Q: The target is a flavodoxin-like domain-containing protein from an Acidimicrobiaceae bacterium: MNVLVTYSSRSGNTERTAEYIGGEFASRGHDVLVRPWDGLDFAEVSAADLVCVGTWVHGLFVVGQHAADTDRLRKMPMLWNKPVAAFMTYALNAGQAIDDMAEFLEQDMGANVIAGQSMRAKDAAKLVPGFVDDVLARVKVTA

The starting binder is a nanobody of 112 residues: EVQLVESGGGLVQAGGSLRLSCVASGITFGVLEIAWYRQPPGNERDWVATIKRRTTEYADSVKGRFTVSRDNAKNTLYLQMNSLEPEDTATYYCWDKVLNIWGQGTLVTVSS

Co-folded model of the target and the binder:
């Protein structure tokens, strides 16, 4: 399966998590491309059987946490009916940001969101195998 | 390997309250649709409540008495049942719609 893992990252936490996810899919025999959101090509998105889309949690803990960089997400190629797994990294509190990101990907990008998970950045390496298990189980059903 | 496990069932008097839990393993509840169903003795499974992200929906028979919620950190779905009536007696199941996976169920008995 062709897997695209694409991300926006400020401090490197989301980038490292994307690399962990890509490595996990590759270790399971998939063809993997890991790319930042910037410079994504329509051909790269079109060729993917699965797209993992990630960013970090941004916002004040009281006012609300939200997915960072969603304005730049609108400049990505549309994800019409593409199976999409969302991931987010956070330091302390994810709030409801993953739900908002999933809704954005479906409503504004046309994605078929099949999974979504927030990962505390320091735990990402430990959590990624379980995330990939979940995504693979769900993509099998939706294919 | 993928499992949903309900717990919290038991015997309770009419008017009482009970909280059911559904813990997922091998999958993450996350952003997808998860539901509670119940099967009264000798009857079909009936829909009780659904949660998809932040949106909740309830069957008319439980609206105002039951509340569904989700704790993503614990990968757990809850059903808070208040003002229980004998007709709420059933085996309660959680269900992941996408995978079409059911838990084993937890029995709730409401006595008069």
């Amino acid at each position: 399966m062709n897997v695209l893992v694409t991300y926006s990252s400020r401090s490197g936490n989301t980038e490292r998590t994307a690399e962990y996810i890509g490595g996990e899919f590759a270790s399971r025999g998939h063809d993997v491309l890991v790319r930042p959101w910037d410079g994504l090509d329509f051909a790269e998105v079109s060729a993917a059987d699965l797209v993992c889309v990630g960013t970090w949690v941004h916002g004040l803990f009281v006012v609300g946490q939200h997915a960072a960089d969603t304005d730049r997400l609108r400049k990505m190629p549309m994800l019409w009916n593409k199976p999409v797994a969302a991931f987010m990294t956070y330091a302390l509190n994810a709030g409801q940001a993953i739900d908002d990101m999933a809704e954005f990907l479906e409503q504004d990008m046309g994605a078929n969101v099949i999974a979504g998970q927030s990962m505390r950045a320091k735990d990402a390496a430990k959590l990624v195998p379980g995330f990939v298990d979940d995504v693979l189980a769900r993509v099998k059903v939706t294919a | 390997e993928v499992q949903l496990v309900e717990s919290g069932g038991g015997l309770v008097q009419a008017g009482g309250s009970l909280r059911l839990s559904c813990v997922a393993s091998g999958i993450t509840f996350g952003v997808l649709e998860i539901a509670w169903y119940r099967q009264p003795p000798g009857n079909e499974r009936d829909w009780v409540a659904t949660i998809k992200r932040r949106t909740t929906e309830y069957a008319d028979s439980v609206k105002g008495r039951f509340t569904v919620s989700r704790d993503n950190a614990k990968n757990t779905l809850y059903l808070q049942m208040n003002s229980l009536e004998p007709e709420d007696t059933a085996t309660y199941y959680c269900w992941d719609k996408v995978l079409n996976i059911w838990g084993q169920g937890t029995l709730v008995t409401v006595s008069s």

How does it sit on the target?

A: The predictions give it no reliable position. Every structure and binding outcome here is computed, with no measured affinity behind it. Residues are numbered sequentially along each chain, not by an antibody scheme. Substitutions are always in the binder, and each candidate is compared with the baseline, the best design so far.

Q: Would Leu32→Tyr/Asp96→Tyr bind more weakly than the starting design, or more strongly?

A: More weakly, the predictions say. These substitutions put aromatic rings into CDR1 and CDR3 and remove a negative charge. Neither design docks convincingly, so contacts cannot explain the difference. The starting design remains the baseline.

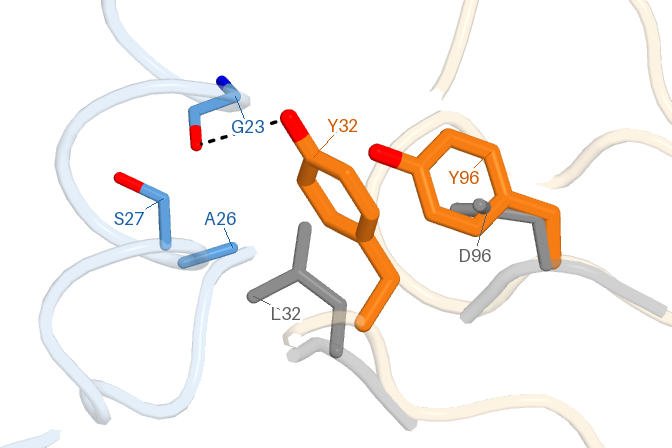
Leu32→Tyr/Asp96→Tyr near target Gly23, Ala26 and Ser27, with the old binder laid onto the new pose, old side chains gray, new ones orange and target residues blue. The close-ups each come from a single predicted structure, whose polar contacts are dashed; only those that persist from model to model count as bonds in the text.

Q: Say we put in Val31→Tyr/Arg53→Tyr. Gain, loss or no real change?

A: A predicted loss. With tyrosines in CDR1 and CDR2, the binder's placement is still uncertain, and neither substitution can be singled out. Both are dropped.

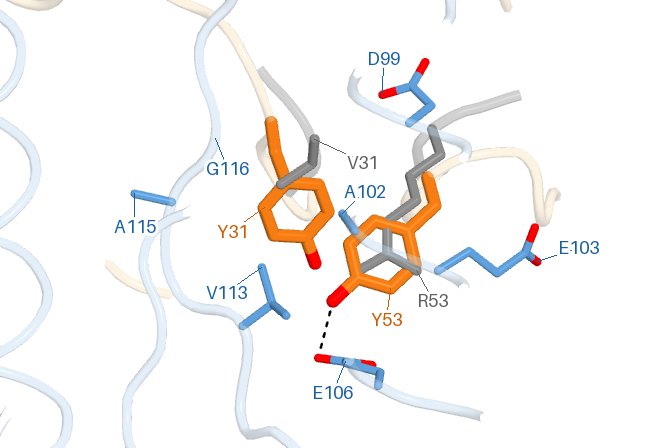
Val31→Tyr/Arg53→Tyr with target Asp99, Ala102, Glu103, Glu106 and Val113.

Q: Tell me plainly whether Thr28→Lys/Arg53→Gly helps or harms binding.

A: It is predicted to harm it. CDR1 gains a positive charge and CDR2 loses one, but there is still no dependable interface to interpret. The baseline stays.

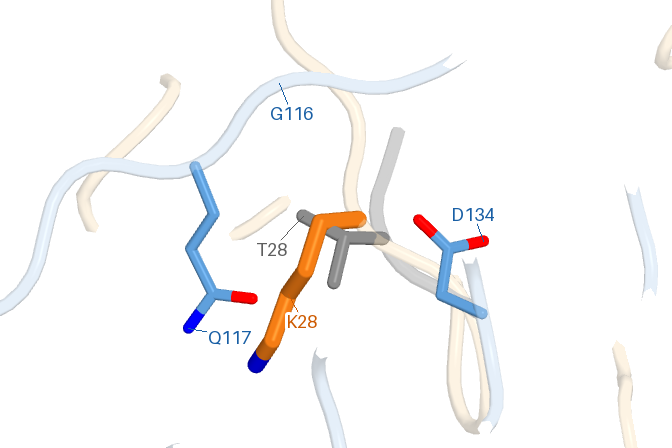
Thr28→Lys with target Gly116, Gln117 and Asp134.

Q: How does Val31→Phe/Asp96→Trp compare with the baseline?

A: It is expected to underperform. Large rings can bury a lot of surface, yet these two, in CDR1 and CDR3, leave the binder without a settled position. Neither is kept.

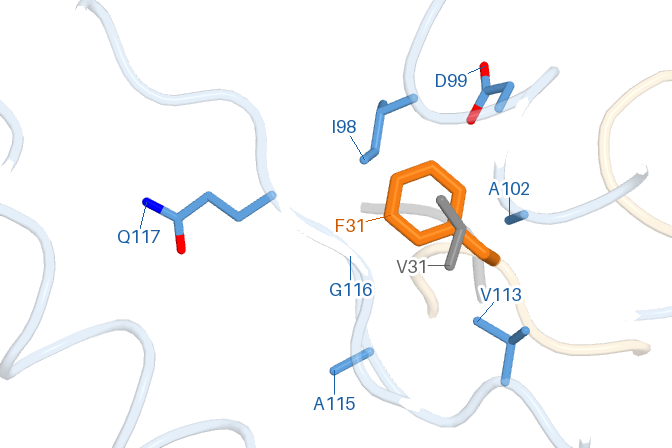
Val31→Phe with target Ile98, Ala102, Val113, Ala115 and Gly116.

Q: Is Gly30→Glu/Arg53→Phe an upgrade?

A: Yes, a predicted upgrade, and a well-defined interface appears. In CDR1, Glu30 rests against target Ile98, Gln117 and Ser118, hydrogen bonding to both the backbone and the side chain of Ser118. In CDR2, Phe53 lies across target Asp99, Ala102, Glu103 and Glu106 on a helix, and reaches Val113.

Glycine has no side chain to make such bonds, and a flat ring can cover alanine and the carbon stems of acidic residues. Either change may be responsible, or both. This candidate becomes the baseline.

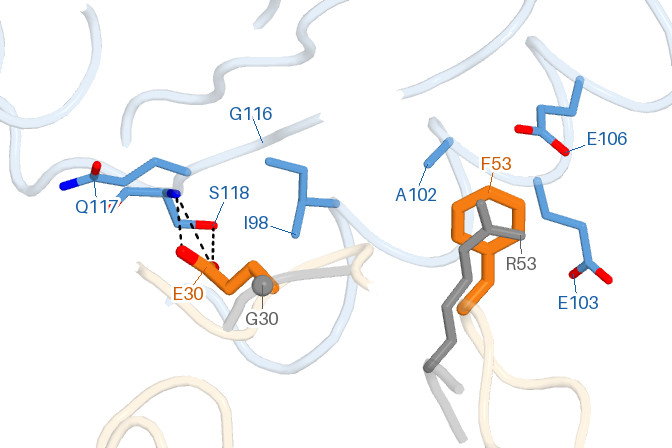
Gly30→Glu/Arg53→Phe with target Ile98, Ala102, Glu103, Glu106, Gln117 and Ser118.

Q: Does Val31→Phe/Arg54→Tyr bind more tightly or more loosely?

A: More loosely, as modelled, and the docking becomes unreliable. Val31 nestles among target Ile98, Ala102, Ala115 and Gly116, with its backbone bonded to Asp99. Arg54, in CDR2, hydrogen bonds to target Gln96 and forms a salt bridge with Asp100. Phenylalanine may be too large for the first site, and tyrosine cannot supply the charge for the second. Both original residues stay.

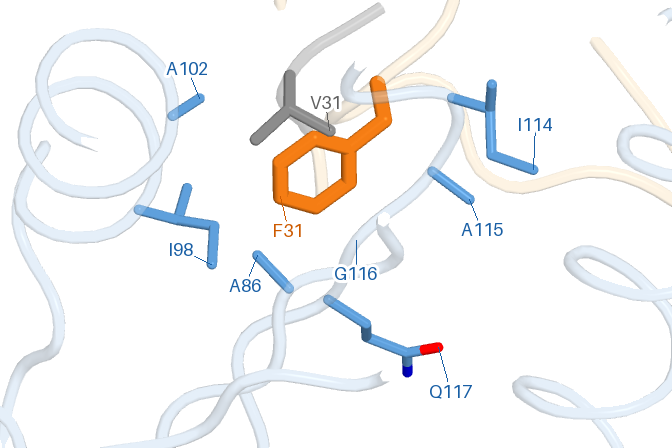
Val31→Phe with target Ile98, Ala102, Ile114, Ala115 and Gly116.

Q: Would Glu30→Leu/Leu32→Tyr be weaker or stronger?

A: Much weaker, by prediction, with no trustworthy pose left. Leucine's side chain cannot make Glu30's hydrogen bonds to target Ser118, while tyrosine adds bulk where Leu32 meets target Arg138. This pair cannot separate the two effects, and it is discarded.

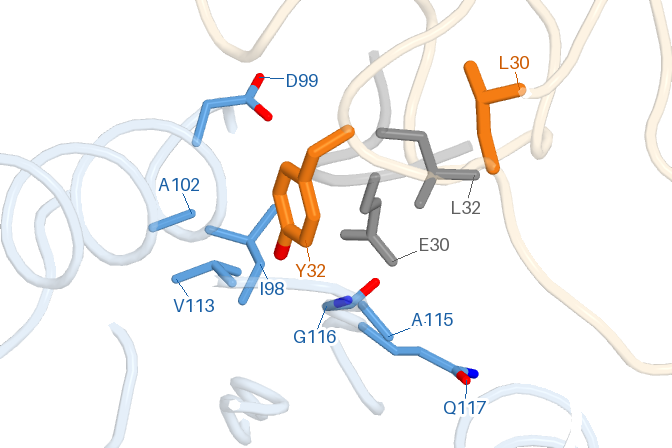
Glu30→Leu/Leu32→Tyr with target Ile98, Ala102, Ala115, Gly116 and Gln117.

Q: Suppose we make only Thr28→Ser. Gain, loss or no real change?

A: A computed gain. This CDR1 residue loses a methyl group and keeps its hydroxyl. It touches target Gln117 before and after, so the contacts do not explain the improvement. Ser28 joins the baseline.

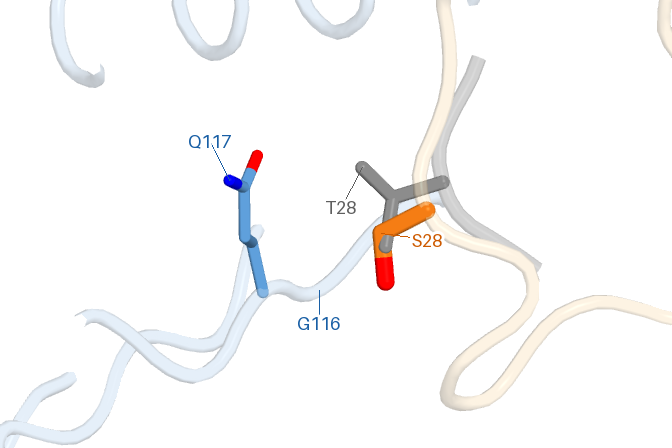
Thr28→Ser with target Gly116 and Gln117.

Q: Does Leu32→Tyr on its own help or harm?

A: It is predicted to harm binding badly. Leu32 touches only target Arg138, whereas tyrosine also reaches Ala115 and Asp134 and hydrogen bonds to the latter. More contacts do not make a better design here. Perhaps the ring crowds the gap between the target's strand and helix. Leucine stays.

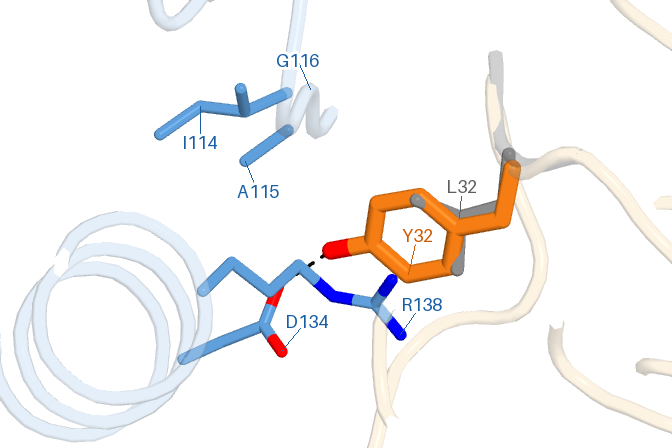
Leu32→Tyr with target Ala115, Asp134 and Arg138.

Q: Evaluate Arg54→Asp/Leu99→Phe against the baseline.

A: It is expected to fall far short. Arg54's salt bridge to target Asp100 and hydrogen bond to Gln96 disappear, and the new aspartate sits close to target Asp99 and Asp100, which share its charge. In CDR3, Phe99 touches target Ala137 and Arg138 just as leucine does. Repulsion is the likelier cause, though it is not isolated. Neither substitution is kept.

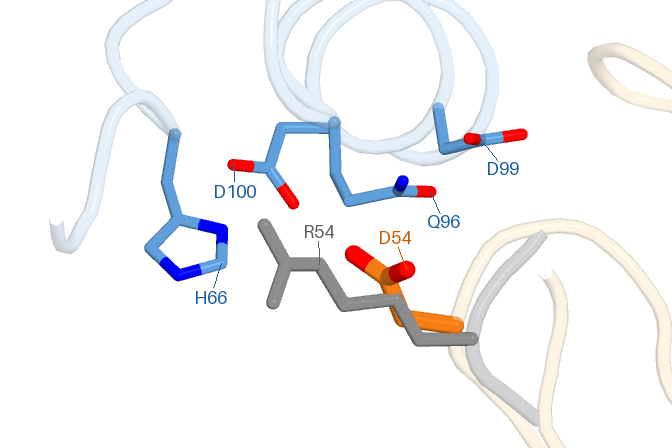
Arg54→Asp with target Gln96, Asp99 and Asp100.

Q: Is Phe53→Lys an upgrade?

A: No, it is a large predicted downgrade. The ring's contacts with target Ala102, Glu103, Glu106 and Val113 give way to an uncertain pose. Lysine might seem a natural partner for two glutamates, but this patch apparently favors broad nonpolar cover over a flexible positive chain. Phe53 remains.

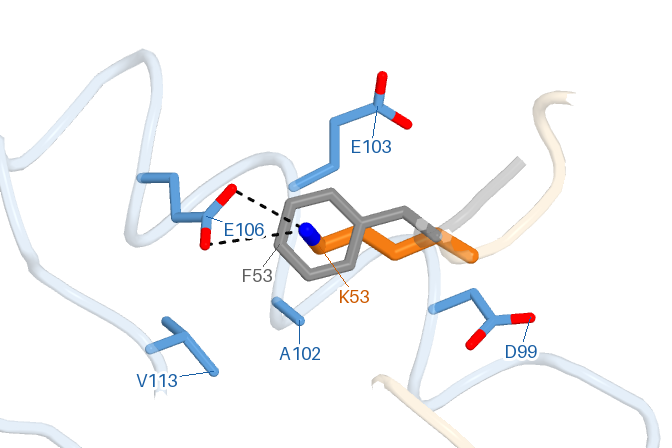
Phe53→Lys with target Ala102, Glu103, Glu106 and Val113.

Q: Does Leu32→Ala/Val98→Ile bind more tightly or more loosely?

A: More tightly, in the predictions. Ala32 only grazes target Arg138, while Ile98 in CDR3 keeps valine's contact with that arginine and adds target Ile114. Elsewhere, the backbone of Ser28 gains hydrogen bonds to target Asp134 and Arg138, although Phe53 leaves target Val113 and binder Thr55 loses its bond to target Glu103.

Trimming one side chain and extending the other may let the binder settle differently, but the credit cannot be divided. Both enter the baseline.

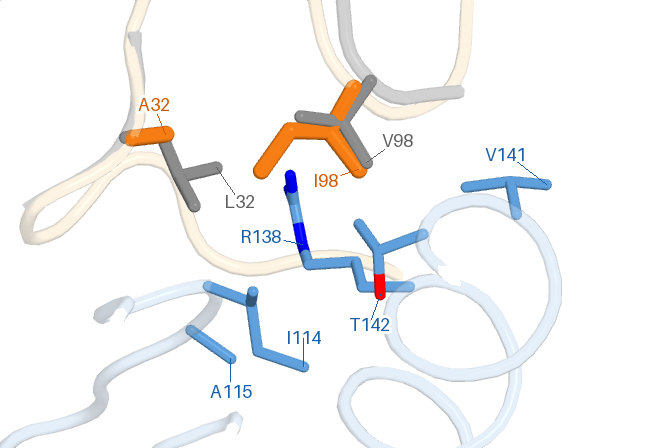
Leu32→Ala/Val98→Ile with target Ile114, Ala115, Arg138 and Val141.

Q: Would Ile98→Leu be weaker or stronger?

A: Stronger, by prediction. Leucine retains the contacts with target Ile114 and Arg138 and also reaches Val141, while Phe53 picks up target Asp99. The two side chains are the same size, but leucine branches farther from the backbone, which may suit this hydrophobic patch. Leu98 is carried forward.

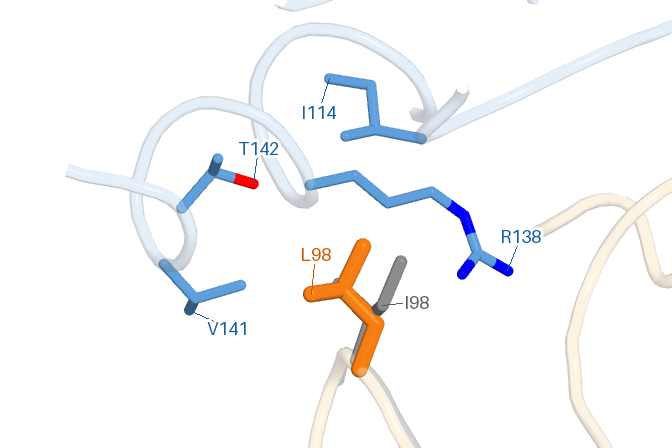
Ile98→Leu with target Ile114, Arg138 and Val141.

Q: Say we introduce Ser28→His/Val31→Tyr. Gain, loss or no real change?

A: A large predicted loss. His28 keeps the backbone bonds to target Asp134 and Arg138 and touches Gln117, but lacks serine's hydrogen bond to the target's Gly116 backbone. Tyr31 adds target Ile114 but gives up valine's contact with Ile98 and backbone bond to Asp99. Binder Asn72 also loses its bond to that aspartate. The two rings may be too bulky for this close fit, and both are dropped.

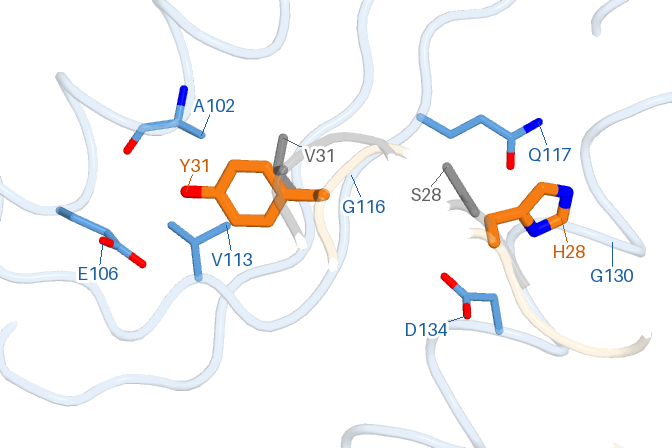
Ser28→His/Val31→Tyr with target Ala102, Val113, Gly116, Gln117 and Asp134.

Q: Plainly, does Asp96→Asn help or harm?

A: It harms predicted binding severely. Asp96 in CDR3 forms a salt bridge with target Arg138, whereas asparagine, similar in shape but neutral, holds no lasting contact. Binder Leu99 also loses that arginine, though Ile27 gains it, and Ser28 loses its backbone bond to target Asp134. The charge seems to anchor this side of the interface, so Asp96 stays.

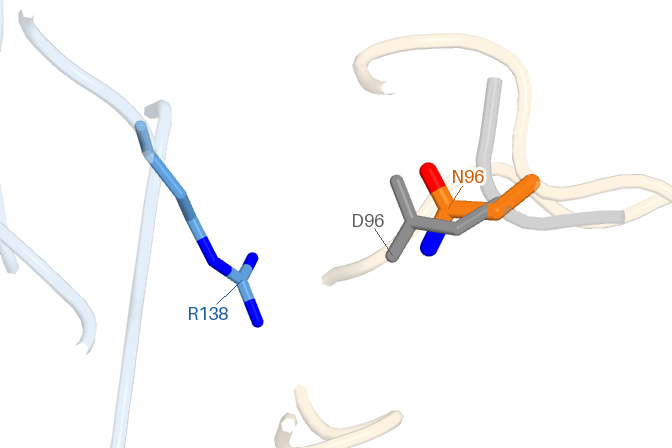
Asp96→Asn with target Arg138.

Q: How does Glu30→Asp measure up to the baseline?

A: It is expected to roughly match it. The shorter acid still touches target Ile98 and Gln117 and bonds to the backbone of Ser118, but loses the bond to that serine's side chain. This suggests the lost bond is dispensable. With no clear gain, Glu30 stays.

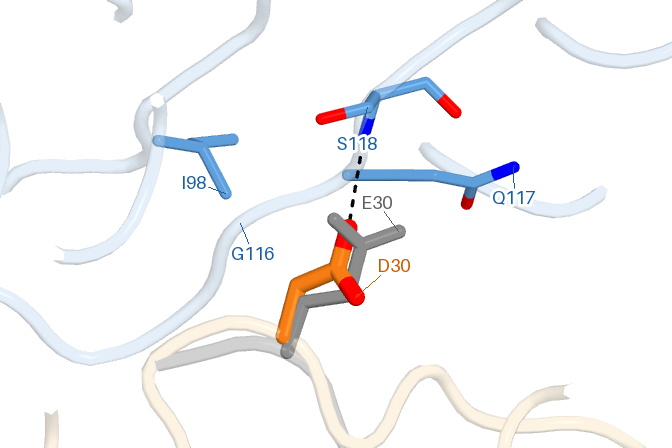
Glu30→Asp with target Ile98, Gln117 and Ser118.

Q: Is Glu30→Ser/Leu98→Lys an upgrade?

A: No, a predicted downgrade. Ser30 bonds to the target's Gly116 backbone instead of Ser118, and binder Ser28 loses its own bond to that glycine. Lys98 trades leucine's contacts with target Ile114, Arg138 and Val141 for hydrogen bonds to Asn112 and the Val113 backbone. The new bonds apparently do not repay what is lost, though either substitution could be at fault. The baseline holds.

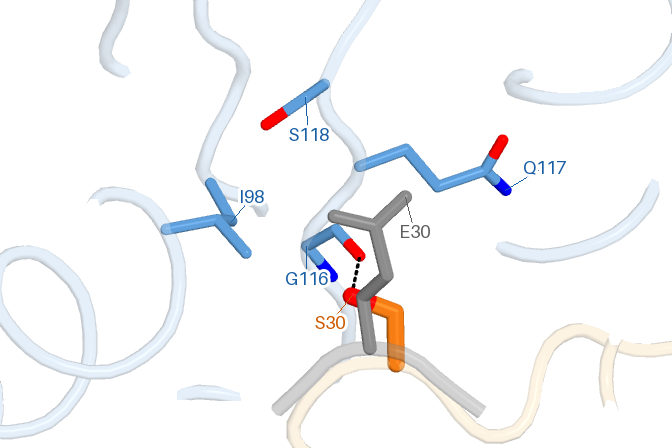
Glu30→Ser with target Ile98, Gly116, Gln117 and Ser118.

Q: Does Ser28→Thr/Phe53→Ser bind more tightly or more loosely?

A: Far more loosely, as modelled. Thr28 bonds to target Asp134 and Arg138 but not to the Gly116 backbone. Ser53 merely brushes target Asp99 and Glu103, leaving the helix largely uncovered. Binder Arg54 gains a salt bridge to target Glu103 but loses its bond to Gln96, and Val31 loses its hold on target Ile98 and Asp99. Both substitutions undo changes that came with earlier gains, so both may contribute. Neither is kept.

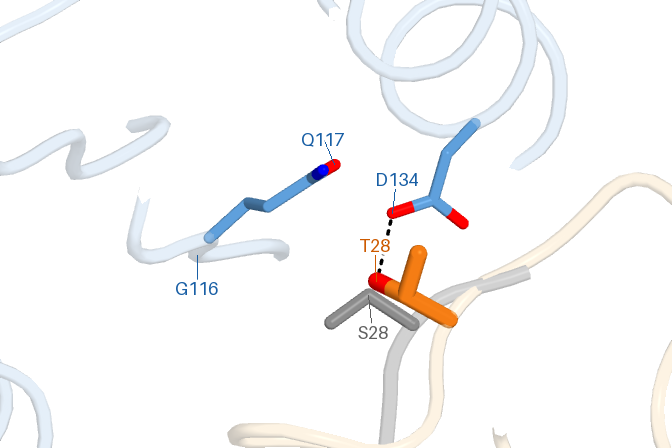
Ser28→Thr with target Gly116, Gln117 and Asp134.

Q: Which design is best overall?

A: The one carrying Thr28→Ser/Gly30→Glu/Leu32→Ala/Arg53→Phe/Val98→Leu. It is predicted to bind far better than the starting design, with a confidently modelled interface. Its sequence is: EVQLVESGGGLVQAGGSLRLSCVASGISFEVAEIAWYRQPPGNERDWVATIKFRTTEYADSVKGRFTVSRDNAKNTLYLQMNSLEPEDTATYYCWDKLLNIWGQGTLVTVSS

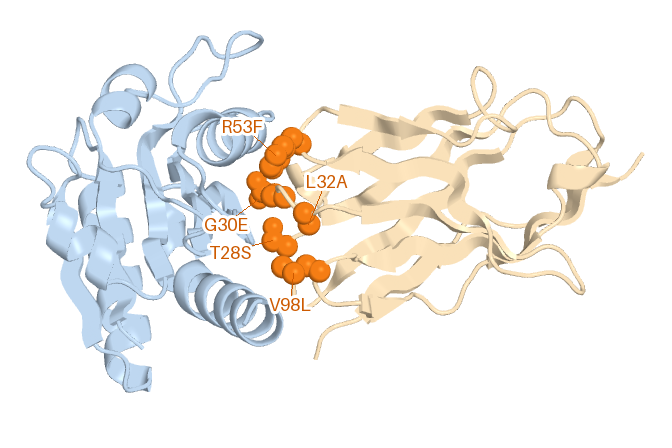
The whole final complex, with the target pale blue, the binder pale orange and the side chains that differ from the start as orange spheres.

Q: What does this target want from a binder?

A: The predictions favor a compact CDR1 along the target strand from Ala115 to Ser118. That means serine at binder position 28, an acid at 30 to bond with the target's Ser118 backbone, valine at 31 and probably a small residue at 32.

Against the acidic target helix, they favor phenylalanine at binder position 53 for cover and arginine at 54 to pair with target Asp100. Binder Lys52 pairs with target Glu106, and framework Arg70 and Asn72 engage target Asp99, though none of these three is varied here.

Around target Arg138, they favor a negative charge at binder position 96 and leucine at 98 to reach target Ile114 and Val141, with binder Leu99 resting alongside.

They disfavor tyrosine at binder position 32, lysine at 53 and a neutral amide at 96. On the less direct evidence of paired substitutions, they also disfavor rings at 31 and an acid at 54. Extra contacts alone are a poor guide, and matching each side chain's size and charge to its patch appears to matter more.